# Mutating a nanobody against the HAD-hydrolase YfnB

The target is YfnB, a bacterial hydrolase of the haloacid dehalogenase (HAD) family. The site spans mainly helices and loops, mixing hydrophobic patches with charged, mostly acidic, side chains.

Target sequence: MPAIRLVLLDAGGTLTVGVPPREERLRRACEHFGLAPVPDFATAREGLRAVERFFIAAAQEGQMLDRETVREAVQTMLRAMGVFGKLDDPALLWDFVETQYETETLMDGAVETLTVLRRQGYRLAIASNAPPTYTQRLNALGLTDLVDAIFLSDVVGYAKPDPRFFRFILEQMEVVPDETVHVGNSFWHDVIGAQRAGIVPVFFDWREVLPDCPCPRITALAQLPSLLVTLAP

Starting nanobody: EVQLVESGGGLVQAGGSLGLSCSASGLTIRYKDMGWYRQAPGKQREFVARIDSRGNPSYADTVKGRFTISRDNAKNTVYLQMNSLKPEDTAVYYCSSQSPYFERYWGQGTLVTVSS

Structure prediction before any mutation:
């Protein structure tokens, strides 16, 4: 493959993380929906690993991550945690987990990794499924000063995993797919999405659920500079 | 079956106002981000407004100050109040629901025409 010139990075779950963490939000969801026993933090973490494995498997089979898939994934998660109770719509519990955060903070190693990559001469861009106003949040976290461009789905008009999202970015940045890497924590949106556009994916498997990943994989952002060297010719 | 049904579109004079609504069925909006998008003939669909599950709105620069998005979780409905309408606001308006991770559902759209 030719030399990598452009590194695309997802924002939520890759460069940023919600506060409180998903484990605590899952505990709160169980309380809110009257499910019992409410898991401790370690049990909630294992539940989140189980749901992530479910989503990866579905994505690898080419399944769109629709509401029925989410319902099945949530039920798998609850069984893994030993949590029981009546829940009319398991997907609603997941909606609670994904949306009921108070703020966002930087992912461990985000600033340091972007700083190293800039020093090494890579062009950097954020590529996120988000509304235009998300730029204000990225700026408040200091991320806008560390990248050369920001591409948000609602501005671009297409969203990951639609390959047109990535094709727009490639055109704007004047690079070809073979010169580009996309890093993200969602197998469906980031890995499958990048592959659809001919871009090399890097799966950010920070929950360490896919040790035999069929594409380049990192478990910490700090590993990214070394990984990119191995992808160069 | 998930359905998002927009209503309230029509013909309006420039400077006028129009209120759109989006009723959801097969889907509970309470913990979801909801949004409005629009597509003018021959153009790509563009973002108009989004309201998160906590009720915090955000807007495209082209509509900020003129449009107001709101939600009524008890009625499972999202609204877009459009004031000071301009001919360039002419488009089919789509309601959308989105999880950050999984599915986006779209309505069938409602046509808004703003005459000069």
């Amino acid at each position: 493959m030719p030399a990598i010139r452009l590194v695309l990075l997802d924002a939520g779950g890759t460069l940023t993380v919600g506060v409180p963490p998903r484990e605590e939000r899952l505990r709160r969801a169980c309380e809110h929906f009257g499910l019992a026993p409410v898991p401790d933090f370690a049990t909630a973490r294992e539940g989140l690993r189980a749901v992530e494995r479910f989503f990866i498997a579905a994505a690898q089979e080419g399944q769109m991550l629709d509401r029925e898939t989410v319902r099945e994934a949530v039920q798998t998660m609850l069984r893994a945690m030993g949590v029981f109770g009546k829940l009319d719509d398991p997907a609603l519990l997941w909606d609670f987990v994904e949306t009921q955060y108070e703020t966002e903070t930087l992912m461990d190693g985000a600033v340091e990794t972007l700083t190293v990559l800039r020093r090494q001469g890579y062009r950097l861009a954020i590529a996120s499924n988000a509304p235009p106003t998300y730029t204000q949040r990225l700026n408040a976290l200091g991320l806008t000063d560390l990248v050369d461009a920001i591409f948000l789905s609602d501005v671009v008009g297409y969203a990951k995993p639609d390959p047109r999202f990535f094709r727009f970015i490639l055109e704007q940045m004047e690079v070809v797919p073979d010169e580009t890497v996309h890093v993200g924590n969602s197998f469906w949106h980031d890995v499958i999405g990048a592959q659809r556009a001919g871009i090399v994916p890097v799966f950010f498997d920070w929950r360490e659920v896919l040790p035999d990943c069929p594409c380049p994989r990192i478990t910490a952002l700090a590993q990214l500079p070394s990984l990119l060297v191995t992808l160069a010719p | 079956e998930v359905q998002l049904v927009e209503s309230g579109g029509g013909l309006v004079q420039a400077g006028g106002s129009l209120g759109l609504s989006c009723s959801a069925s097969g889907l509970t909006i309470r913990y979801k981000d909801m949004g409005w998008y629009r597509q003018a003939p021959g153009k790509q669909r563009e973002f108009v407004a989004r309201i998160d599950s906590r009720g915090n709105p955000s807007y495209a620069d082209t509509v900020k100050g003129r449009f107001t998005i709101s939600r009524d979780n008890a009625k499972n409905t999202v609204y877009l109040q459009m004031n000071s309408l301009k001919p360039e606001d002419t488009a089919v308006y789509y309601c959308s629901s989105q999880s950050p991770y999984f599915e986006r559902y779209w309505g069938q759209g409602t046509l808004v025409t703003v005459s000069s």

Numbering is sequential along each chain, with no antibody scheme. All structures and binding effects here are computed, not measured. Each variant is made from and compared with the incumbent, the best design so far.

## Y31M and R54G

In CDR1, binder Y31 hydrogen-bonds to target H32 and T99 and lies against F33, L92, D95, F96 and Q100. In CDR2, binder R54 hydrogen-bonds to the backbone of target Y101. What do Y31M and R54G do?

Prediction: Computed binding goes down. No reliable pose emerges, so lost contacts at either position could be responsible.

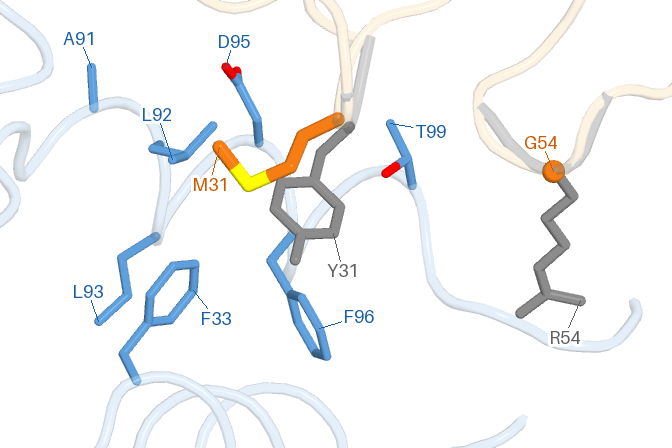
Y31M and R54G on the incumbent's pose, with old side chains gray, new ones orange and target residues, including F33 and F96, blue. Throughout, dashed lines are the polar contacts of just the one model drawn; only those that persist from model to model count as bonds in the text.

## L27F and Y31L

Binder L27 in CDR1 grazes target R67, while binder Y31 sits among target H32, F33 and F96. How do L27F and Y31L fare?

Prediction: The pair is expected to hurt, and its placement is uncertain. Leucine may be a poor substitute for tyrosine's ring and hydroxyl, though L27F could contribute.

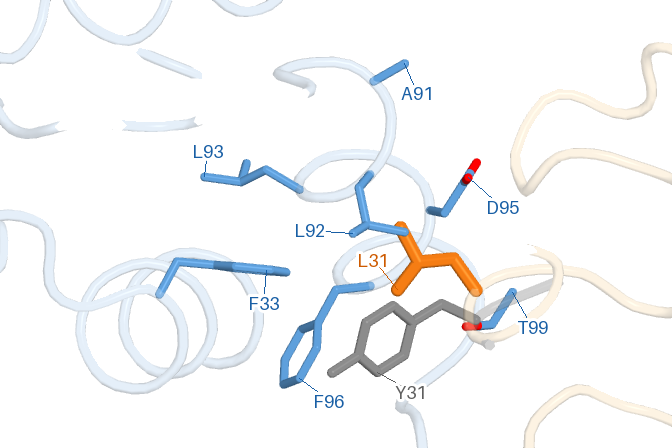
Y31L on the incumbent's pose, near target F33, L92 and F96.

## E103L and R104V

In CDR3, binder E103 rests against target D66 and R67, and binder R104 forms a salt bridge with target D154. What if E103L and R104V make both hydrophobic?

Prediction: Computed binding falls, with no dependable structure. Removing charges beside charged target residues is a possible cause.

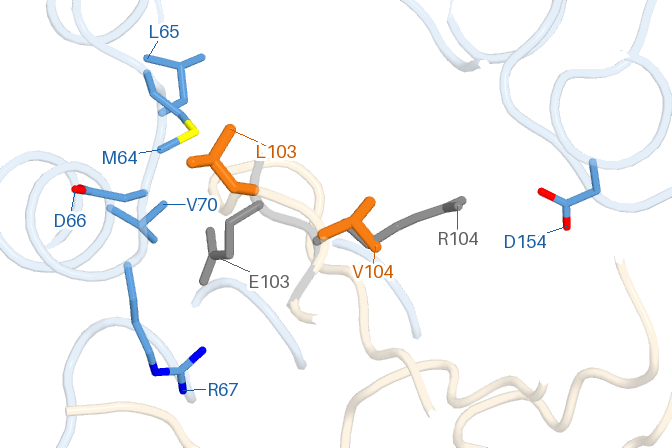
E103L and R104V on the incumbent's pose, near target D66, R67 and D154.

## S99G and E103Q

Binder S99 in CDR3 has no lasting target contact, whereas E103 meets target D66 and R67. What follows from S99G and E103Q?

Prediction: These mutations are expected to hurt. The pose is unresolved, so a looser loop or the lost charge are only guesses at why.

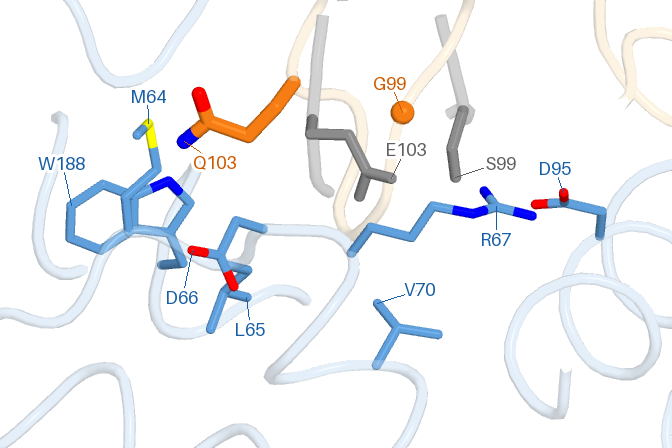
S99G and E103Q on the incumbent's pose, near target D66, R67 and D95.

## S58D

Binder S58 in CDR2 lies against target T133. Does adding a negative charge through S58D matter?

Prediction: Computed binding goes up sharply, and this variant becomes the incumbent. Aspartate touches target T133 just as serine does, so the contacts do not explain the gain.

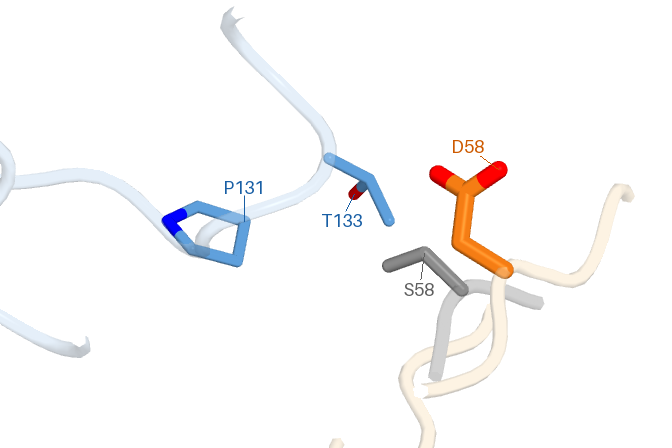
S58D beside target P131 and T133.

## F102Y and R104D

Binder F102 in CDR3 nestles among target F55, L65, V70 and W94, and binder R104 pairs with target D154. What comes of F102Y with R104D?

Prediction: The pair is expected to help, and both mutations carry forward. Binder Y102 keeps target L65 and V70 but trades F55 and W94 for hydrogen bonds to R67 and D95. Binder D104 loses the salt bridge and only brushes target A159.

Elsewhere, binder F47 reaches target D154, binder D58 hydrogen-bonds to target T133, and the backbones of binder E103 and target L65 form a hydrogen bond. These gains plausibly outweigh the losses, but neither mutation can be credited alone.

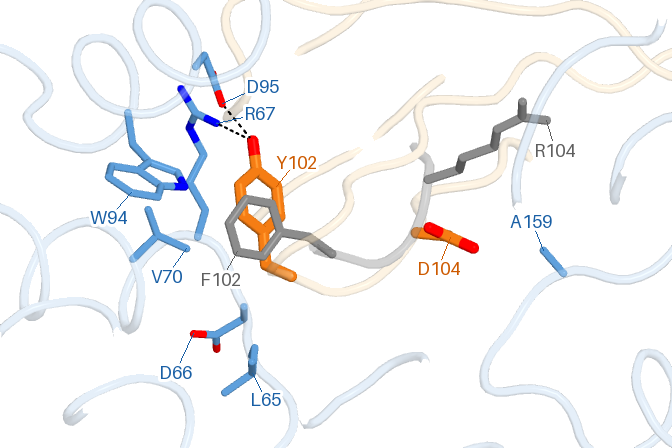
F102Y and R104D with target L65, R67, D95 and A159.

## E103L and D104G

Besides its backbone bond, binder E103 now touches target M64 and D66, while binder D104 skims target A159. How does E103L with D104G compare?

Prediction: Computed binding drops steeply. Without a trustworthy pose, the cause stays open, though glycine may make CDR3 too flexible.

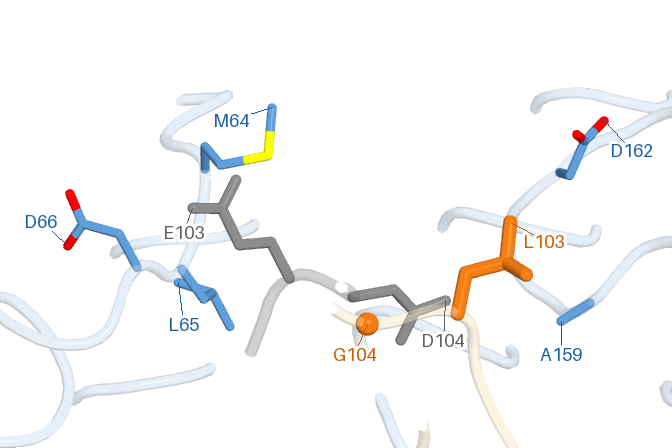
E103L and D104G on the incumbent's pose, near target M64, D66 and A159.

## Y31W

Binder Y31 hydrogen-bonds to target H32 beside the hydrophobic F33, L92 and F96. What does the larger ring of Y31W do?

Prediction: It is expected to hurt badly. Tryptophan keeps most contacts but loses target L92 and the bond to H32. Tyrosine's shape and hydroxyl seem to matter, consistent with the methionine and leucine variants.

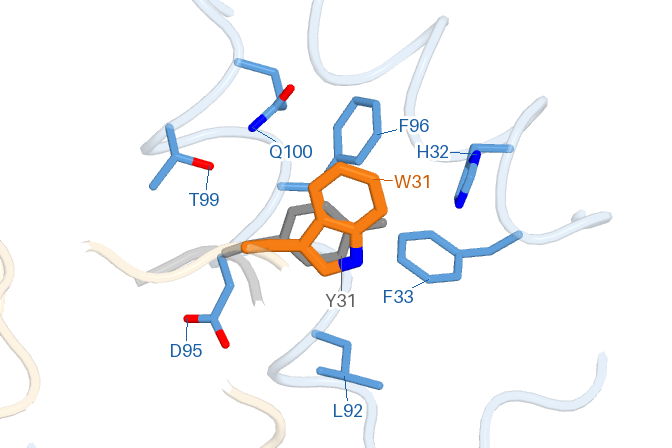
Y31W among target H32, F33, L92 and F96.

## S99Q and Y102F

Binder S99 now grazes target H189, and binder Y102 hydrogen-bonds to target R67 and D95. What happens with S99Q and Y102F?

Prediction: Computed binding goes far down. Binder Q99 brushes target D95, and binder F102 touches target L65, D66 and V70 without tyrosine's hydrogen bonds. Bonds from binder Y101 to target R22 and from binder Y105 to the target R67 backbone also vanish. The missing hydroxyl probably contributes, but S99Q may too.

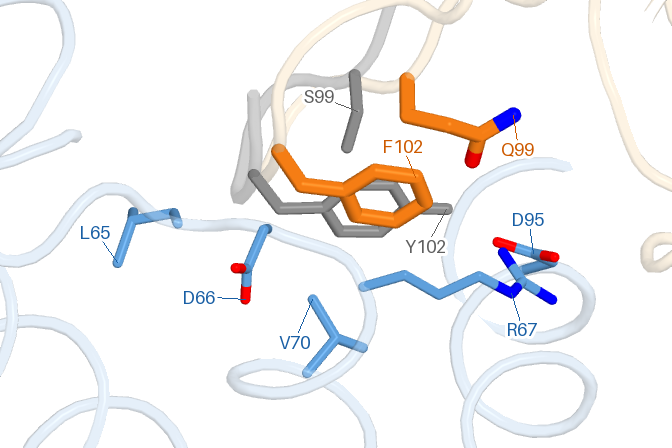
S99Q and Y102F with target L65, R67 and D95.

## G26N and L27F

In CDR1, binder G26 lightly touches target R67 and R71, and binder L27 now leans on target R67. What is the effect of G26N with L27F?

Prediction: The combination is expected to hurt. Binder N26 makes no stable contact, while F27 still meets target R67. Such small contact changes leave the decline unexplained.

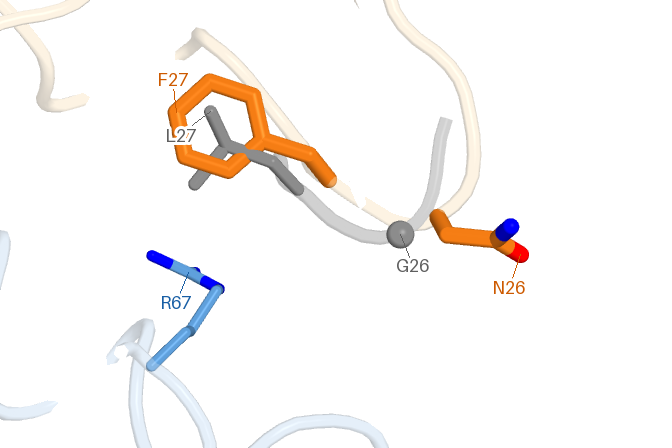
G26N and L27F near target R67.

## G26M and Y102W

Binder G26 skims target R67 and R71, while binder Y102 hydrogen-bonds to target R67 and D95. What if G26M and Y102W enlarge both?

Prediction: There is a large fall in computed binding. Binder M26 grazes target R67. Binder W102 covers target L65, D66, R67, V70 and D95 without tyrosine's hydrogen bonds, and binder Y105 loses its bond to target R67. Packing may not make up for these polar links, although replacing glycine could also strain CDR1.

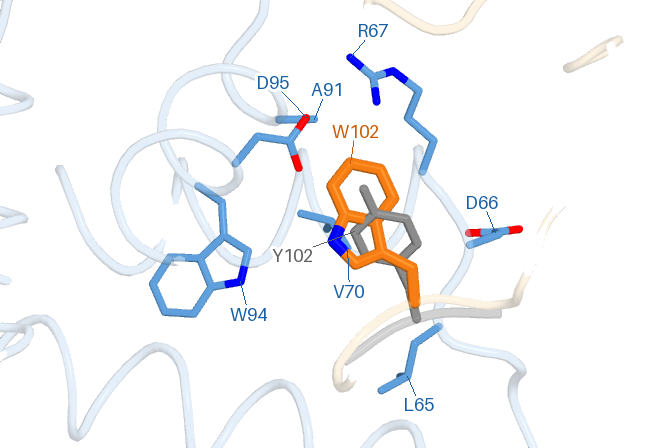
Y102W among target L65, R67, V70 and D95.

## S53K and Y101F

Binder S53 in CDR2 hydrogen-bonds to target Q100. Binder Y101 in CDR3 hydrogen-bonds to target R22 and touches E98. Where do S53K and Y101F lead?

Prediction: Together they are expected to hurt greatly, and no convincing pose forms. Lysine's bulk and charge, or the lost tyrosine hydroxyl, could be responsible.

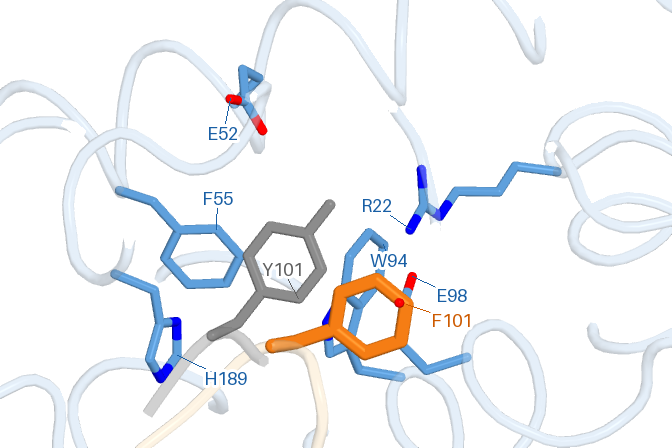
Binder Y101F on the incumbent's pose, near target R22, W94 and E98.

## S53F

Binder S53 offers target Q100 a small hydrogen-bonding partner. How does the aromatic S53F fare?

Prediction: Computed binding goes down markedly. Phenylalanine presses against target T99 and Q100 without the hydrogen bond, and binder Y31 loses contact with target Q100. The ring may crowd a spot suited to a small polar residue.

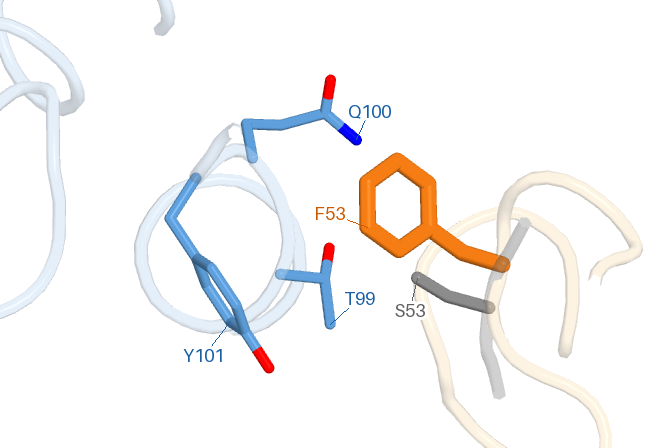
S53F beside target T99, Q100 and Y101.

## Y101W

Binder Y101 lies against target R22 and E98, hydrogen-bonding to the arginine. What does Y101W change?

Prediction: Computed binding stays about level, and the incumbent is retained. Tryptophan gives up target R22, touches F55 and hydrogen-bonds to E98, apparently an even exchange.

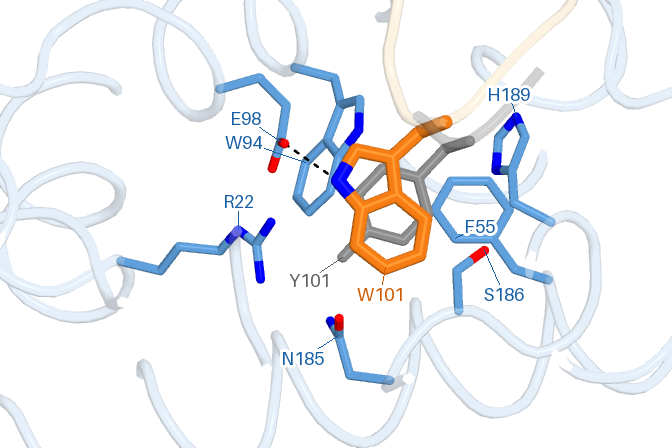
Binder Y101W with target R22, F55 and E98.

## S53D

Binder S53 meets target Q100 with a neutral side chain. What about the acidic S53D?

Prediction: It is expected to hurt severely, although a hydrogen bond to target Q100 remains. Contacts alone do not explain this. Taken with the lysine and phenylalanine variants, it suggests a need for a small, uncharged residue.

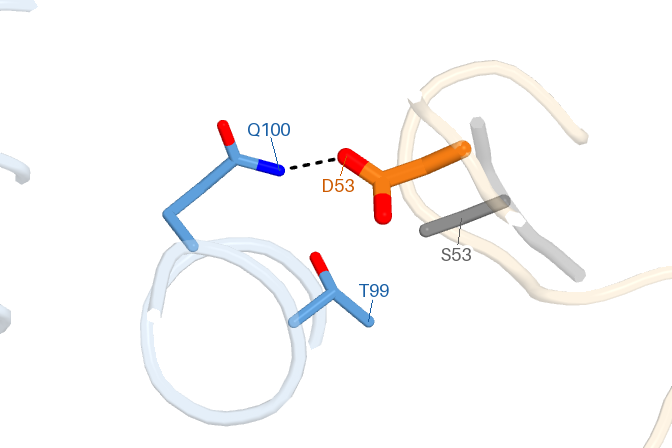
S53D beside target T99 and Q100.

## P100S and E103M

In CDR3, binder P100 makes a backbone hydrogen bond to target H189. Binder E103 touches target M64 and D66 and bonds to the L65 backbone. What results from P100S with E103M?

Prediction: Computed binding goes up, and both mutations are kept. The backbone bond of binder S100 goes to target E98, while binder M103 retains target L65 and D66. Binder S99 gains a hydrogen bond to target E98, and binder Y102 settles against target R67 and D95. Removing proline may let the loop adjust, and methionine may ease repulsion from target D66, but the effects cannot be separated.

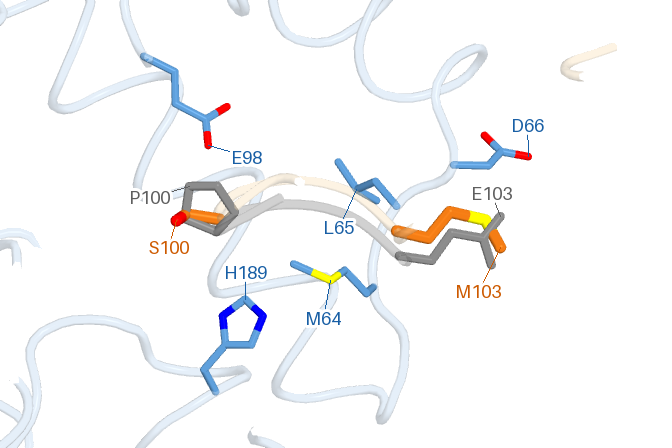
P100S and E103M with target L65, D66, E98 and H189.

## What does YfnB want from a binder?

The best design carries S58D, P100S, F102Y, E103M and R104D. Its interface is confidently modelled, and its predicted binding is far better than the starting nanobody's.

Final sequence: EVQLVESGGGLVQAGGSLGLSCSASGLTIRYKDMGWYRQAPGKQREFVARIDSRGNPDYADTVKGRFTISRDNAKNTVYLQMNSLKPEDTAVYYCSSQSSYYMDYWGQGTLVTVSS

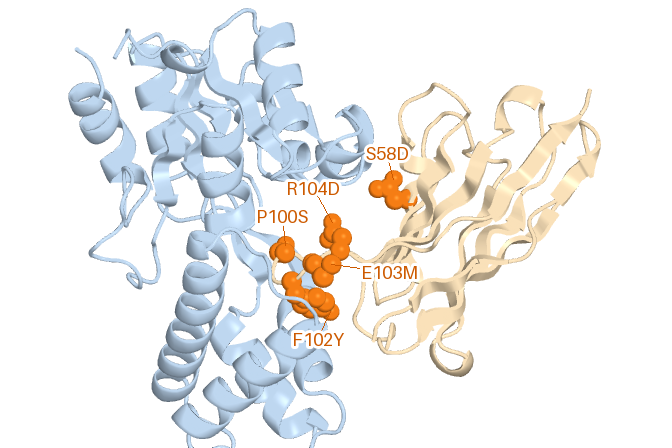
The final complex, with the target pale blue, the binder pale orange and side chains that differ from the start as orange spheres.

The predictions favor aromatic side chains that both pack and hydrogen-bond. Binder Y31 bonds to target H32 beside L92 and F96, and binder Y102 links target R67 and D95 beside L65 and V70. Binder position 101 accepts tyrosine or tryptophan.

In CDR2, they favor small, neutral serine at 53, facing target Q100, and aspartate at 58, facing target T133. S58D is the only gain traced to a single mutation. In CDR3, Y102 with D104 and S100 with M103 are supported as pairs.

The predictions argue against tryptophan at binder position 31 and phenylalanine or aspartate at 53. With less certainty, because other mutations accompany them, they also disfavor aliphatic residues at 31, lysine at 53, and replacing binder G26, S99 or Y102.